Student: The target is a response regulator from Euryarchaeota, possibly just one domain of it: MKKGGDAVNKRRVMVVEDDSAVLETVQIMLGDKYEIIPATNGEEAVKKYKMFKPDVVLMDVMMPVMDGVEATKEIKKIDPQAKIIGLTAYARKKGKELLDAGALEVVEKPFTRRQLIEVIEKYLE

The starting binder is a nanobody: EVQLVESGGGLVQAGGSLRLSCAASGSISDFYVRRWYRQAPGKQRELVASIYSSGRTNYVDSVKGRFTISRDNAENTLYLQMNSLKPEDTAVYYCWDLDIDYFAAQYWGQGTQVTVSS

Predicted starting complex, target first:
């Protein structure tokens, strides 16, 4: 059971991104507000979703092994209520595929810390 | 917006030295990490060296002891000192910056050619 201010308010956000340095900056950028669960590919993301049940998933579309569209479909099979936000430079075409797979919204890269927090908070209870 | 421009490449004999520079323009404060990559003809781009905001550095094994990454924050410039050059170091060299203020804001230079003749 979490107690106190920051620990009680830290929701879990899984970030799926293939570049480990980018994942490191996510911890720096968002780690003061959220518990960050990193995943470097779609297969890892599916496994960690089962294990940690994150409150929100930030899903990069373009990844090796299992892309973000496929990972979104698998996660939605596991949890139809999964809250998945797509992050992509290809919002027009790949964004539609991600939305069709069950993502709630797609946000184009790059974006500020404030913009990212705003979209995450939109889908938290 | 950040723009990166590499310079210092050229043709050099094996055993020689070159110093690459990467000038950054725009509003650049502290980056989390800055890197040099290289891409030889017909090969995948590979990481060569990194320098973190803390000053910590990392190198790919093939260049350890020969290459030195450094920076000059006052001039917003990243350097790669390349000593004891080998023909296998022949590649296009790219600088790369990762901004801490924007999520996934990666910036690439257009590259500078390094050719090491035997």
């Amino acid at each position: 059971m979490k107690k106190g201010g920051d620990a009680v308010n830290k929701r879990r956000v899984m970030v799926v991104e293939d570049d480990s340095a980018v994942l490191e900056t996510v911890q720096i950028m968002l780690g003061d507000k959220y518990e960050i669960i990193p995943a470097t590919n779609g297969e890892e993301a599916v496994k960690k979703y089962k294990m940690f049940k994150p409150d929100v998933v930030l899903m990069d579309v373009m990844m090796p092994v299992m892309d973000g569209v496929e990972a979104t479909k698998e996660i939605k099979k596991i949890d139809p209520q999964a809250k998945i936000i797509g992050l992509t430079a290809y919002a027009r075409k790949k964004g539609k595929e991600l939305l069709d797979a069950g993502a709630l919204e797609v946000v184009e890269k790059p974006f500020t810390r404030r913009q990212l927090i705003e979209v995450i908070e939109k889908y938290l209870e | 917006e950040v723009q990166l421009v590499e310079s210092g490449g050229g043709l050099v004999q094996a055993g020689g030295s070159l110093r690459l520079s990467c000038a950054a323009s725009g509003s650049i404060s502290d980056f989390y990490v800055r890197r040099w990559y290289r891409q030889a003809p017909g090969k995948q781009r590979e990481l060569v060296a990194s320098i973190y905001s803390s000053g910590r550095t990392n190198y790919v094994d093939s260049v350890k002891g020969r290459f030195t990454i450094s920076r000059d924050n006052a001039e917003n410039t990243l350097y790669l000192q390349m000593n004891s050059l080998k023909p296998e170091d022949t590649a296009v060299y790219y600088c790369w910056d990762l901004d801490i203020d924007y999520f996934a804001a990666q910036y690439w230079g257009q590259g500078t050619q390094v050719t090491v003749s035997s």

Tutor: Every structure and outcome here is computed, and none is measured.

Student: Numbering each chain sequentially, binder Tyr102 in CDR3 rests on target Phe111 and Thr112. Would glutamine in its place mature affinity?

Tutor: No, it erodes predicted affinity, and the starting design stays as the template. No reliable pose emerges, so I can only infer that a polar amide covers this patch less well than a ring.

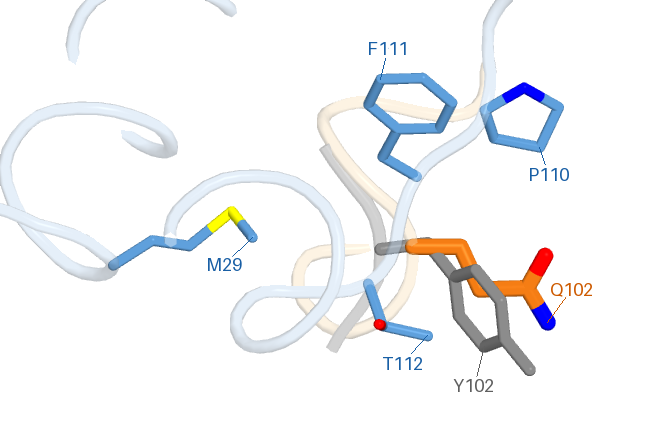
Glutamine in place of Tyr102 near target Pro110, Phe111 and Thr112, with the old side chain gray, the new one orange and target residues blue. In every panel, a dashed line is a polar contact in that particular model; the text follows the consensus of the predictions, so the two can differ.

Student: Binder Tyr32 in CDR1 hydrogen-bonds to target Glu24 and lies against it, Thr25 and Ile28, while Tyr52 in CDR2 grazes Glu24. How does phenylalanine in place of both compare with the template?

Tutor: It falls short in predicted affinity, with no dependable pose. Both hydroxyls go, and losing the bond from Tyr32 is a plausible cause, though the pair cannot establish that.

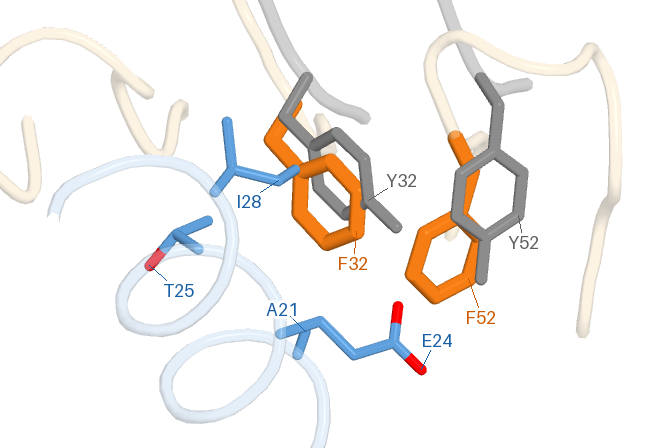
Phenylalanine in place of Tyr32 and Tyr52, with target Glu24, Thr25 and Ile28.

Student: Binder Ala104 in CDR3 touches only target Lys109. Suppose tyrosine replaces it, and glutamine again replaces Tyr102. Would the binder become poorer?

Tutor: No, it is predicted to be about as good, and the template stays. Gln102 only brushes target Pro110 and Phe111, but Tyr104 reaches Glu17, Val22, Leu87, Lys109 and Phe111. Since the glutamine alone is a setback, the tyrosine seems to compensate by filling space that alanine leaves empty.

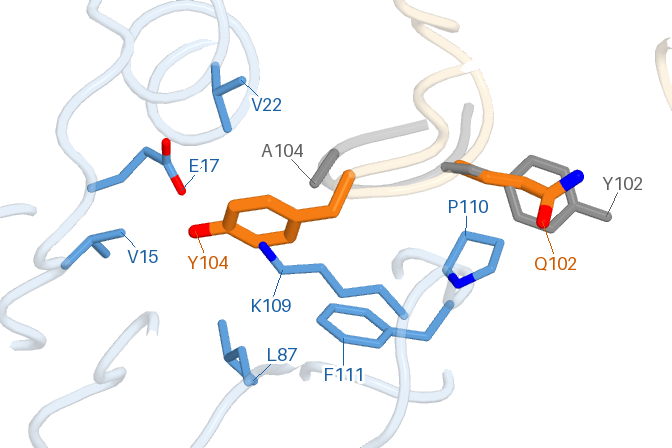
Tyrosine in place of Ala104 and glutamine in place of Tyr102, with target Val22, Leu87, Lys109 and Phe111.

Student: Binder Phe103 sits among target Val15, Val26, Met29, Leu87, Phe111 and Leu116, with a backbone hydrogen bond to Phe111. With leucine there and tyrosine in place of Ala104, which binds more tightly, variant or template?

Tutor: The variant, by prediction, and it becomes the template. Leu103 keeps the backbone bond but gives up target Val15 and Leu87, while Tyr104 meets Glu17, Val22, Val26, Leu87, Lys109 and Phe111. A smaller residue may leave room for the neighboring ring in this hydrophobic hollow, but the gain belongs to the pair.

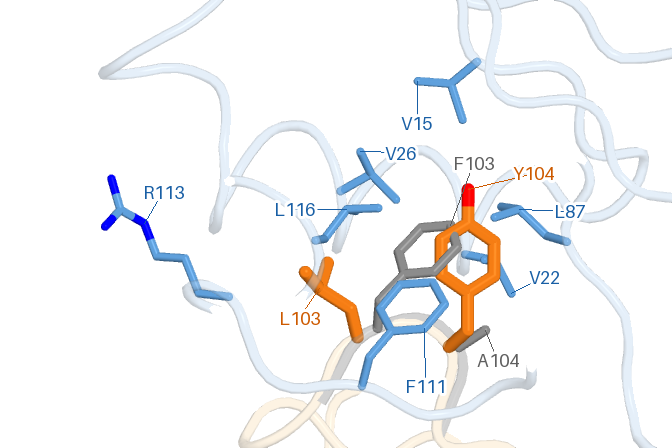
Leucine in place of Phe103 and tyrosine in place of Ala104, with target Val22, Val26, Leu87, Phe111 and Leu116.

Student: Binder Tyr32 now touches target Ala21 too, and Tyr102 rests only on Thr112. Would phenylalanine in place of Tyr32, with glutamine in place of Tyr102, mature affinity?

Tutor: No, predicted affinity drops sharply. Phe32 keeps the same packing but cannot hydrogen-bond to target Glu24, and Gln102 shifts to Pro110. Either change could contribute.

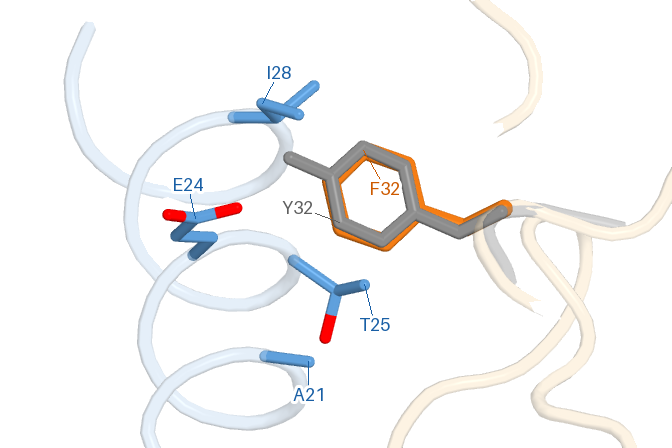
Phenylalanine in place of Tyr32, with target Ala21, Glu24, Thr25 and Ile28.

Student: Binder Ile100 in CDR3 lies against target Thr25 and Ile28. How does tryptophan there compare, together with phenylalanine in place of Tyr102, beside target Thr112?

Tutor: It falls far short in the predictions, without a trustworthy pose. Tryptophan may be too bulky against the target helix, although I cannot separate that from the lost hydroxyl at 102.

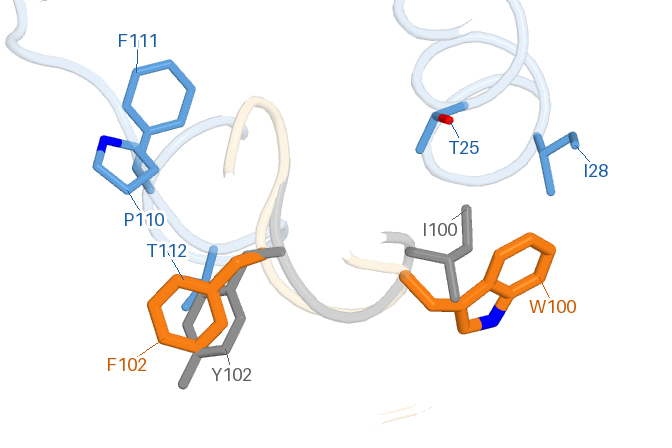
Tryptophan in place of Ile100 and phenylalanine in place of Tyr102, with target Thr25, Ile28, Phe111 and Thr112.

Student: Suppose the only replacement is phenylalanine for binder Tyr32, the partner of target Glu24. Would the binder become poorer?

Tutor: Yes, much poorer by prediction, and no convincing pose forms. This isolates the hydroxyl, suggesting that its bond to the target carboxylate helps anchor CDR1.

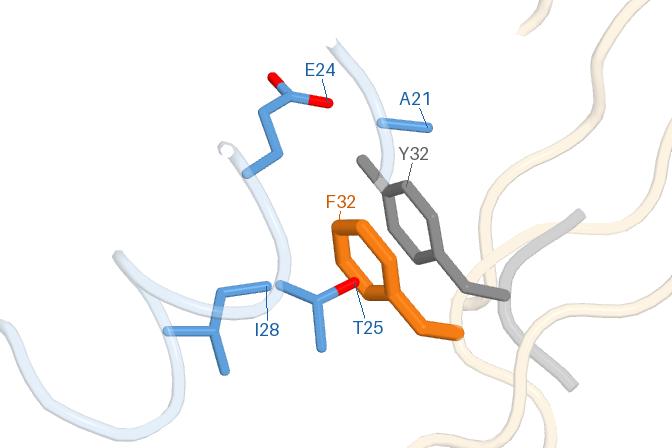
Phenylalanine in place of Tyr32, beside target Glu24, Thr25 and Ile28.

Student: Binder Arg35 forms a salt bridge with target Asp19, and Leu103 nestles among Val26, Met29, Phe111 and Leu116. With glutamine in place of Arg35 and phenylalanine in place of Leu103, which binds more tightly?

Tutor: The template, by a wide predicted margin. The variant has no reliable pose. Glutamine removes the positive charge facing target Asp19, and that is a likely cost, since binder Phe103 and Tyr104 coexist in an earlier design. Still, neither replacement is isolated here.

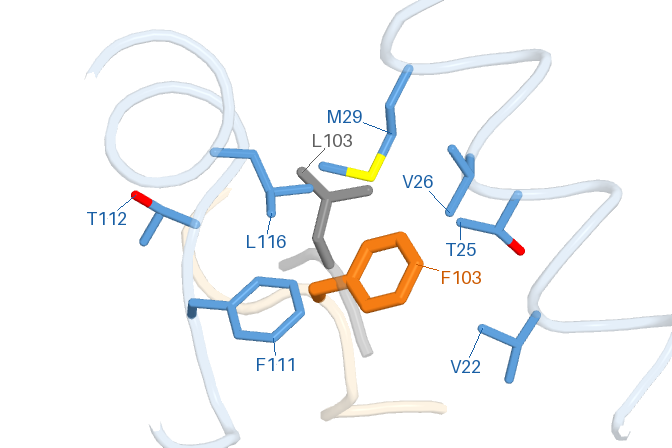
Phenylalanine in place of Leu103, with target Val26, Met29, Phe111 and Leu116.

Student: Would asparagine in place of binder Tyr32, with leucine in place of Tyr104, mature affinity? Those rings lie on the helix around target Glu24 and in the hollow by Leu87, respectively.

Tutor: No, it severely erodes predicted affinity, leaving the pose uncertain. Asparagine may be too short to reach target Glu24, and leucine may underfill the hollow.

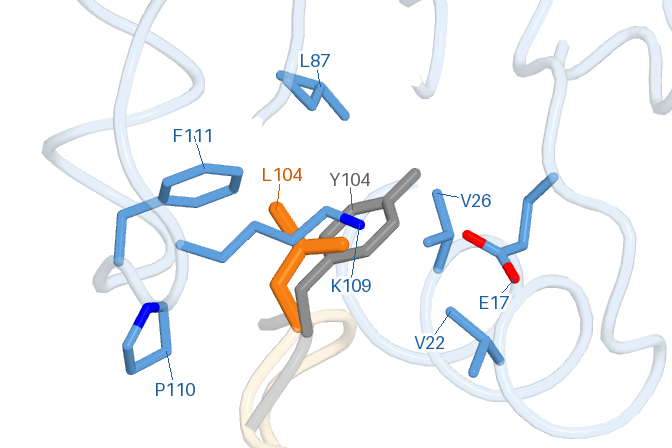
Leucine in place of Tyr104, laid onto the earlier design's pose, with target Val22, Leu87, Lys109 and Phe111.

Student: Binder Asp30 in CDR1 has no steady target contact. How does serine in its place compare?

Tutor: It outperforms the template in predicted affinity and is carried forward. Ser30 makes no steady contact either, though binder Tyr102 regains target Phe111. The contacts do not really explain the gain. Removing a negative charge might suit a target face bearing Asp19 and Glu24.

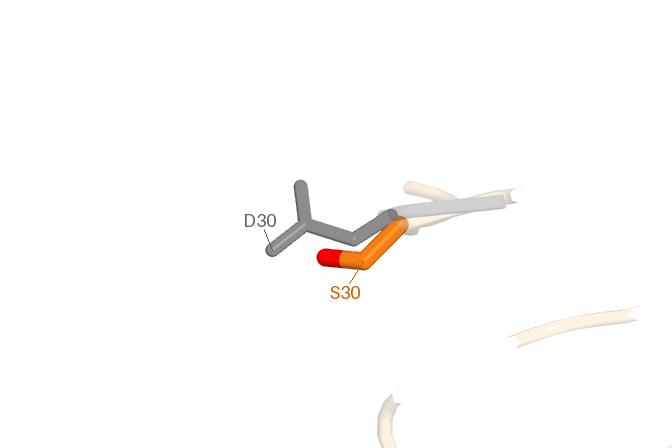
Serine in place of Asp30, with no target residue close enough to be drawn.

Student: Binder Tyr102 covers target Phe111 and Thr112, and Leu103 touches Val26, Met29, Leu30 and Leu116. Suppose glycine replaces Tyr102 and phenylalanine replaces Leu103. Would the binder become poorer?

Tutor: Yes, far poorer in the predictions, with no settled pose. Glycine removes a side chain's packing and may loosen the loop, while phenylalanine may crowd binder Tyr104. Their shares are unknown.

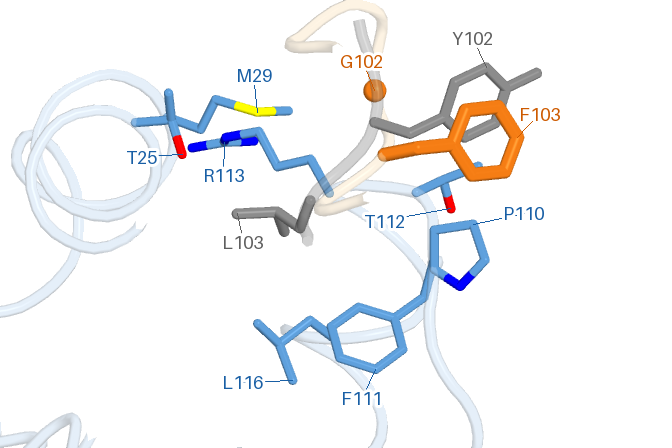
Glycine in place of Tyr102 and phenylalanine in place of Leu103, laid onto the earlier design's pose, with target Met29, Phe111, Thr112 and Leu116.

Student: Take leucine in place of that same Tyr102, plus histidine in place of binder Asp99, a CDR3 residue without steady target contact. Which binds more tightly?

Tutor: The variant is predicted to, and becomes the template. Leu102 spans target Pro110, Phe111 and Thr112, and binder Leu103 adds contact with Arg113. His99 has no steady partner. Nonpolar packing at 102 apparently needs no ring, but removing another negative charge could also contribute.

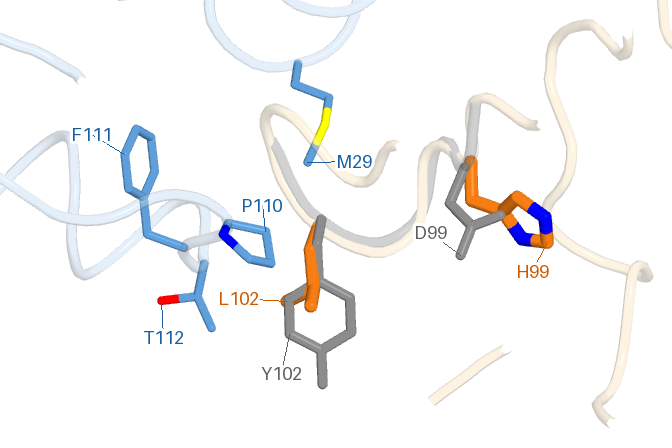
Leucine in place of Tyr102 and histidine in place of Asp99, with target Pro110, Phe111 and Thr112.

Student: Binder Val33 in CDR1 just grazes target Ala21, and Arg56 in CDR2 has no steady contact. Would threonine in place of Val33 and leucine in place of Arg56 mature affinity?

Tutor: No, predicted affinity falls steeply. Thr33 packs against target Ala21, and both it and binder Ser53 hydrogen-bond to Glu24, while binder Tyr52 bonds to target Ser20. However, Tyr32 loses its bond to Glu24, and both Tyr32 and Ile100 leave target Thr25. The new bonds seem to displace a better arrangement. Leu56 has no steady contact, though the lost charge may matter.

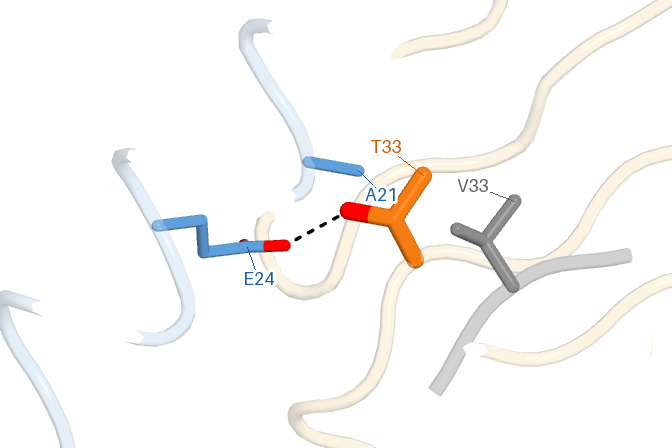
Threonine in place of Val33, with target Ala21 and Glu24.

Student: Binder Leu98 in CDR3 sits against target Ala21, Val22 and Thr25. How does isoleucine there compare, with leucine in place of Arg35, the partner of target Asp19?

Tutor: It falls far below the template in predicted affinity and gives no credible pose. Leucine cannot form the salt bridge, and isoleucine's branching near the backbone may fit the helix poorly. Either could be responsible.

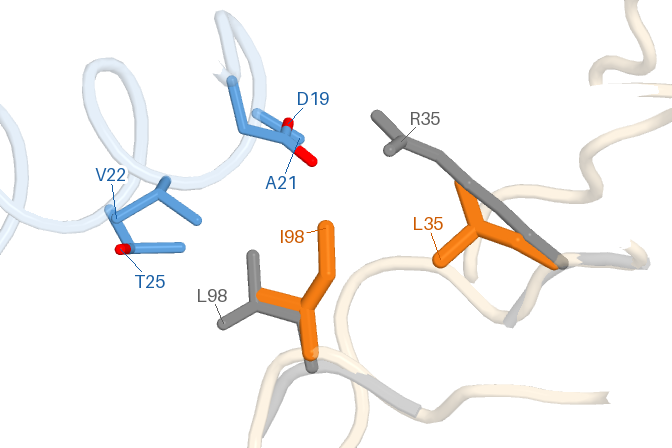
Isoleucine in place of Leu98 and leucine in place of Arg35, laid onto the earlier design's pose, with target Asp19, Ala21, Val22 and Thr25.

Student: Suppose histidine replaces binder Tyr32, which bonds to target Glu24 and packs against it, Thr25 and Ile28. Would the binder become poorer?

Tutor: Yes, it is predicted to be much poorer. His32 keeps a hydrogen bond to target Glu24 and touches Ala21 and Thr25, but misses Ile28. Binder Leu103 also loses target Arg113, and binder Gln106 loses Val22. So the bond alone seems insufficient without tyrosine's reach and packing.

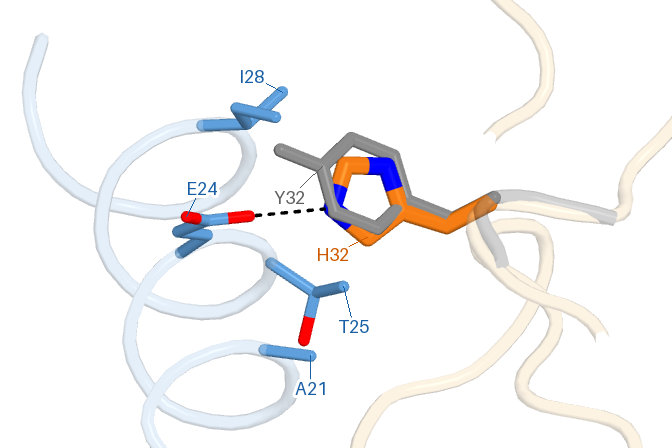
Histidine in place of Tyr32, with target Ala21, Glu24, Thr25 and Ile28.

Student: Which design is best overall?

Tutor: The one carrying Ser30, His99, Leu102, Leu103 and Tyr104. Its modelled interface is confident, and it is predicted to bind far better than the start: EVQLVESGGGLVQAGGSLRLSCAASGSISSFYVRRWYRQAPGKQRELVASIYSSGRTNYVDSVKGRFTISRDNAENTLYLQMNSLKPEDTAVYYCWDLHIDLLYAQYWGQGTQVTVSS

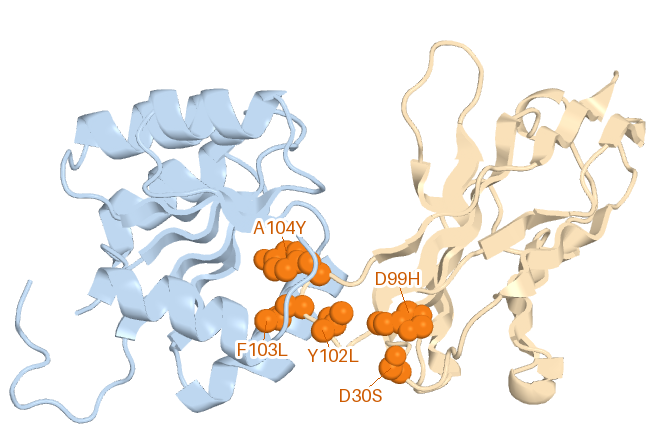
The whole final complex, with the target pale blue, the binder pale orange and side chains that differ from the start as orange spheres.

Student: What does this target want from a binder?

Tutor: The predictions favor a largely hydrophobic CDR3. Binder Leu98 and Ile100 line the target helix around Thr25, and Leu102 covers target Pro110 to Thr112. Leu103 fits among target Val26, Met29, Leu30 and Leu116 with its backbone bonded to Phe111, while the large Tyr104 ring fills the space by Val22, Leu87 and Lys109.

They also favor two polar anchors: binder Tyr32, offering both hydroxyl and ring near target Glu24, and Arg35, pairing with target Asp19, though Arg35 is only ever replaced alongside another residue. Away from the contacts, serine is preferred to aspartate at binder position 30.

They disfavor the replacements tried for Tyr32 and glutamine at 102. On the weaker evidence of paired changes, they also argue against glycine at 102, tryptophan at 100, a smaller residue at 104, losing the charge at 35, and new polar groups that draw target Glu24 away from Tyr32.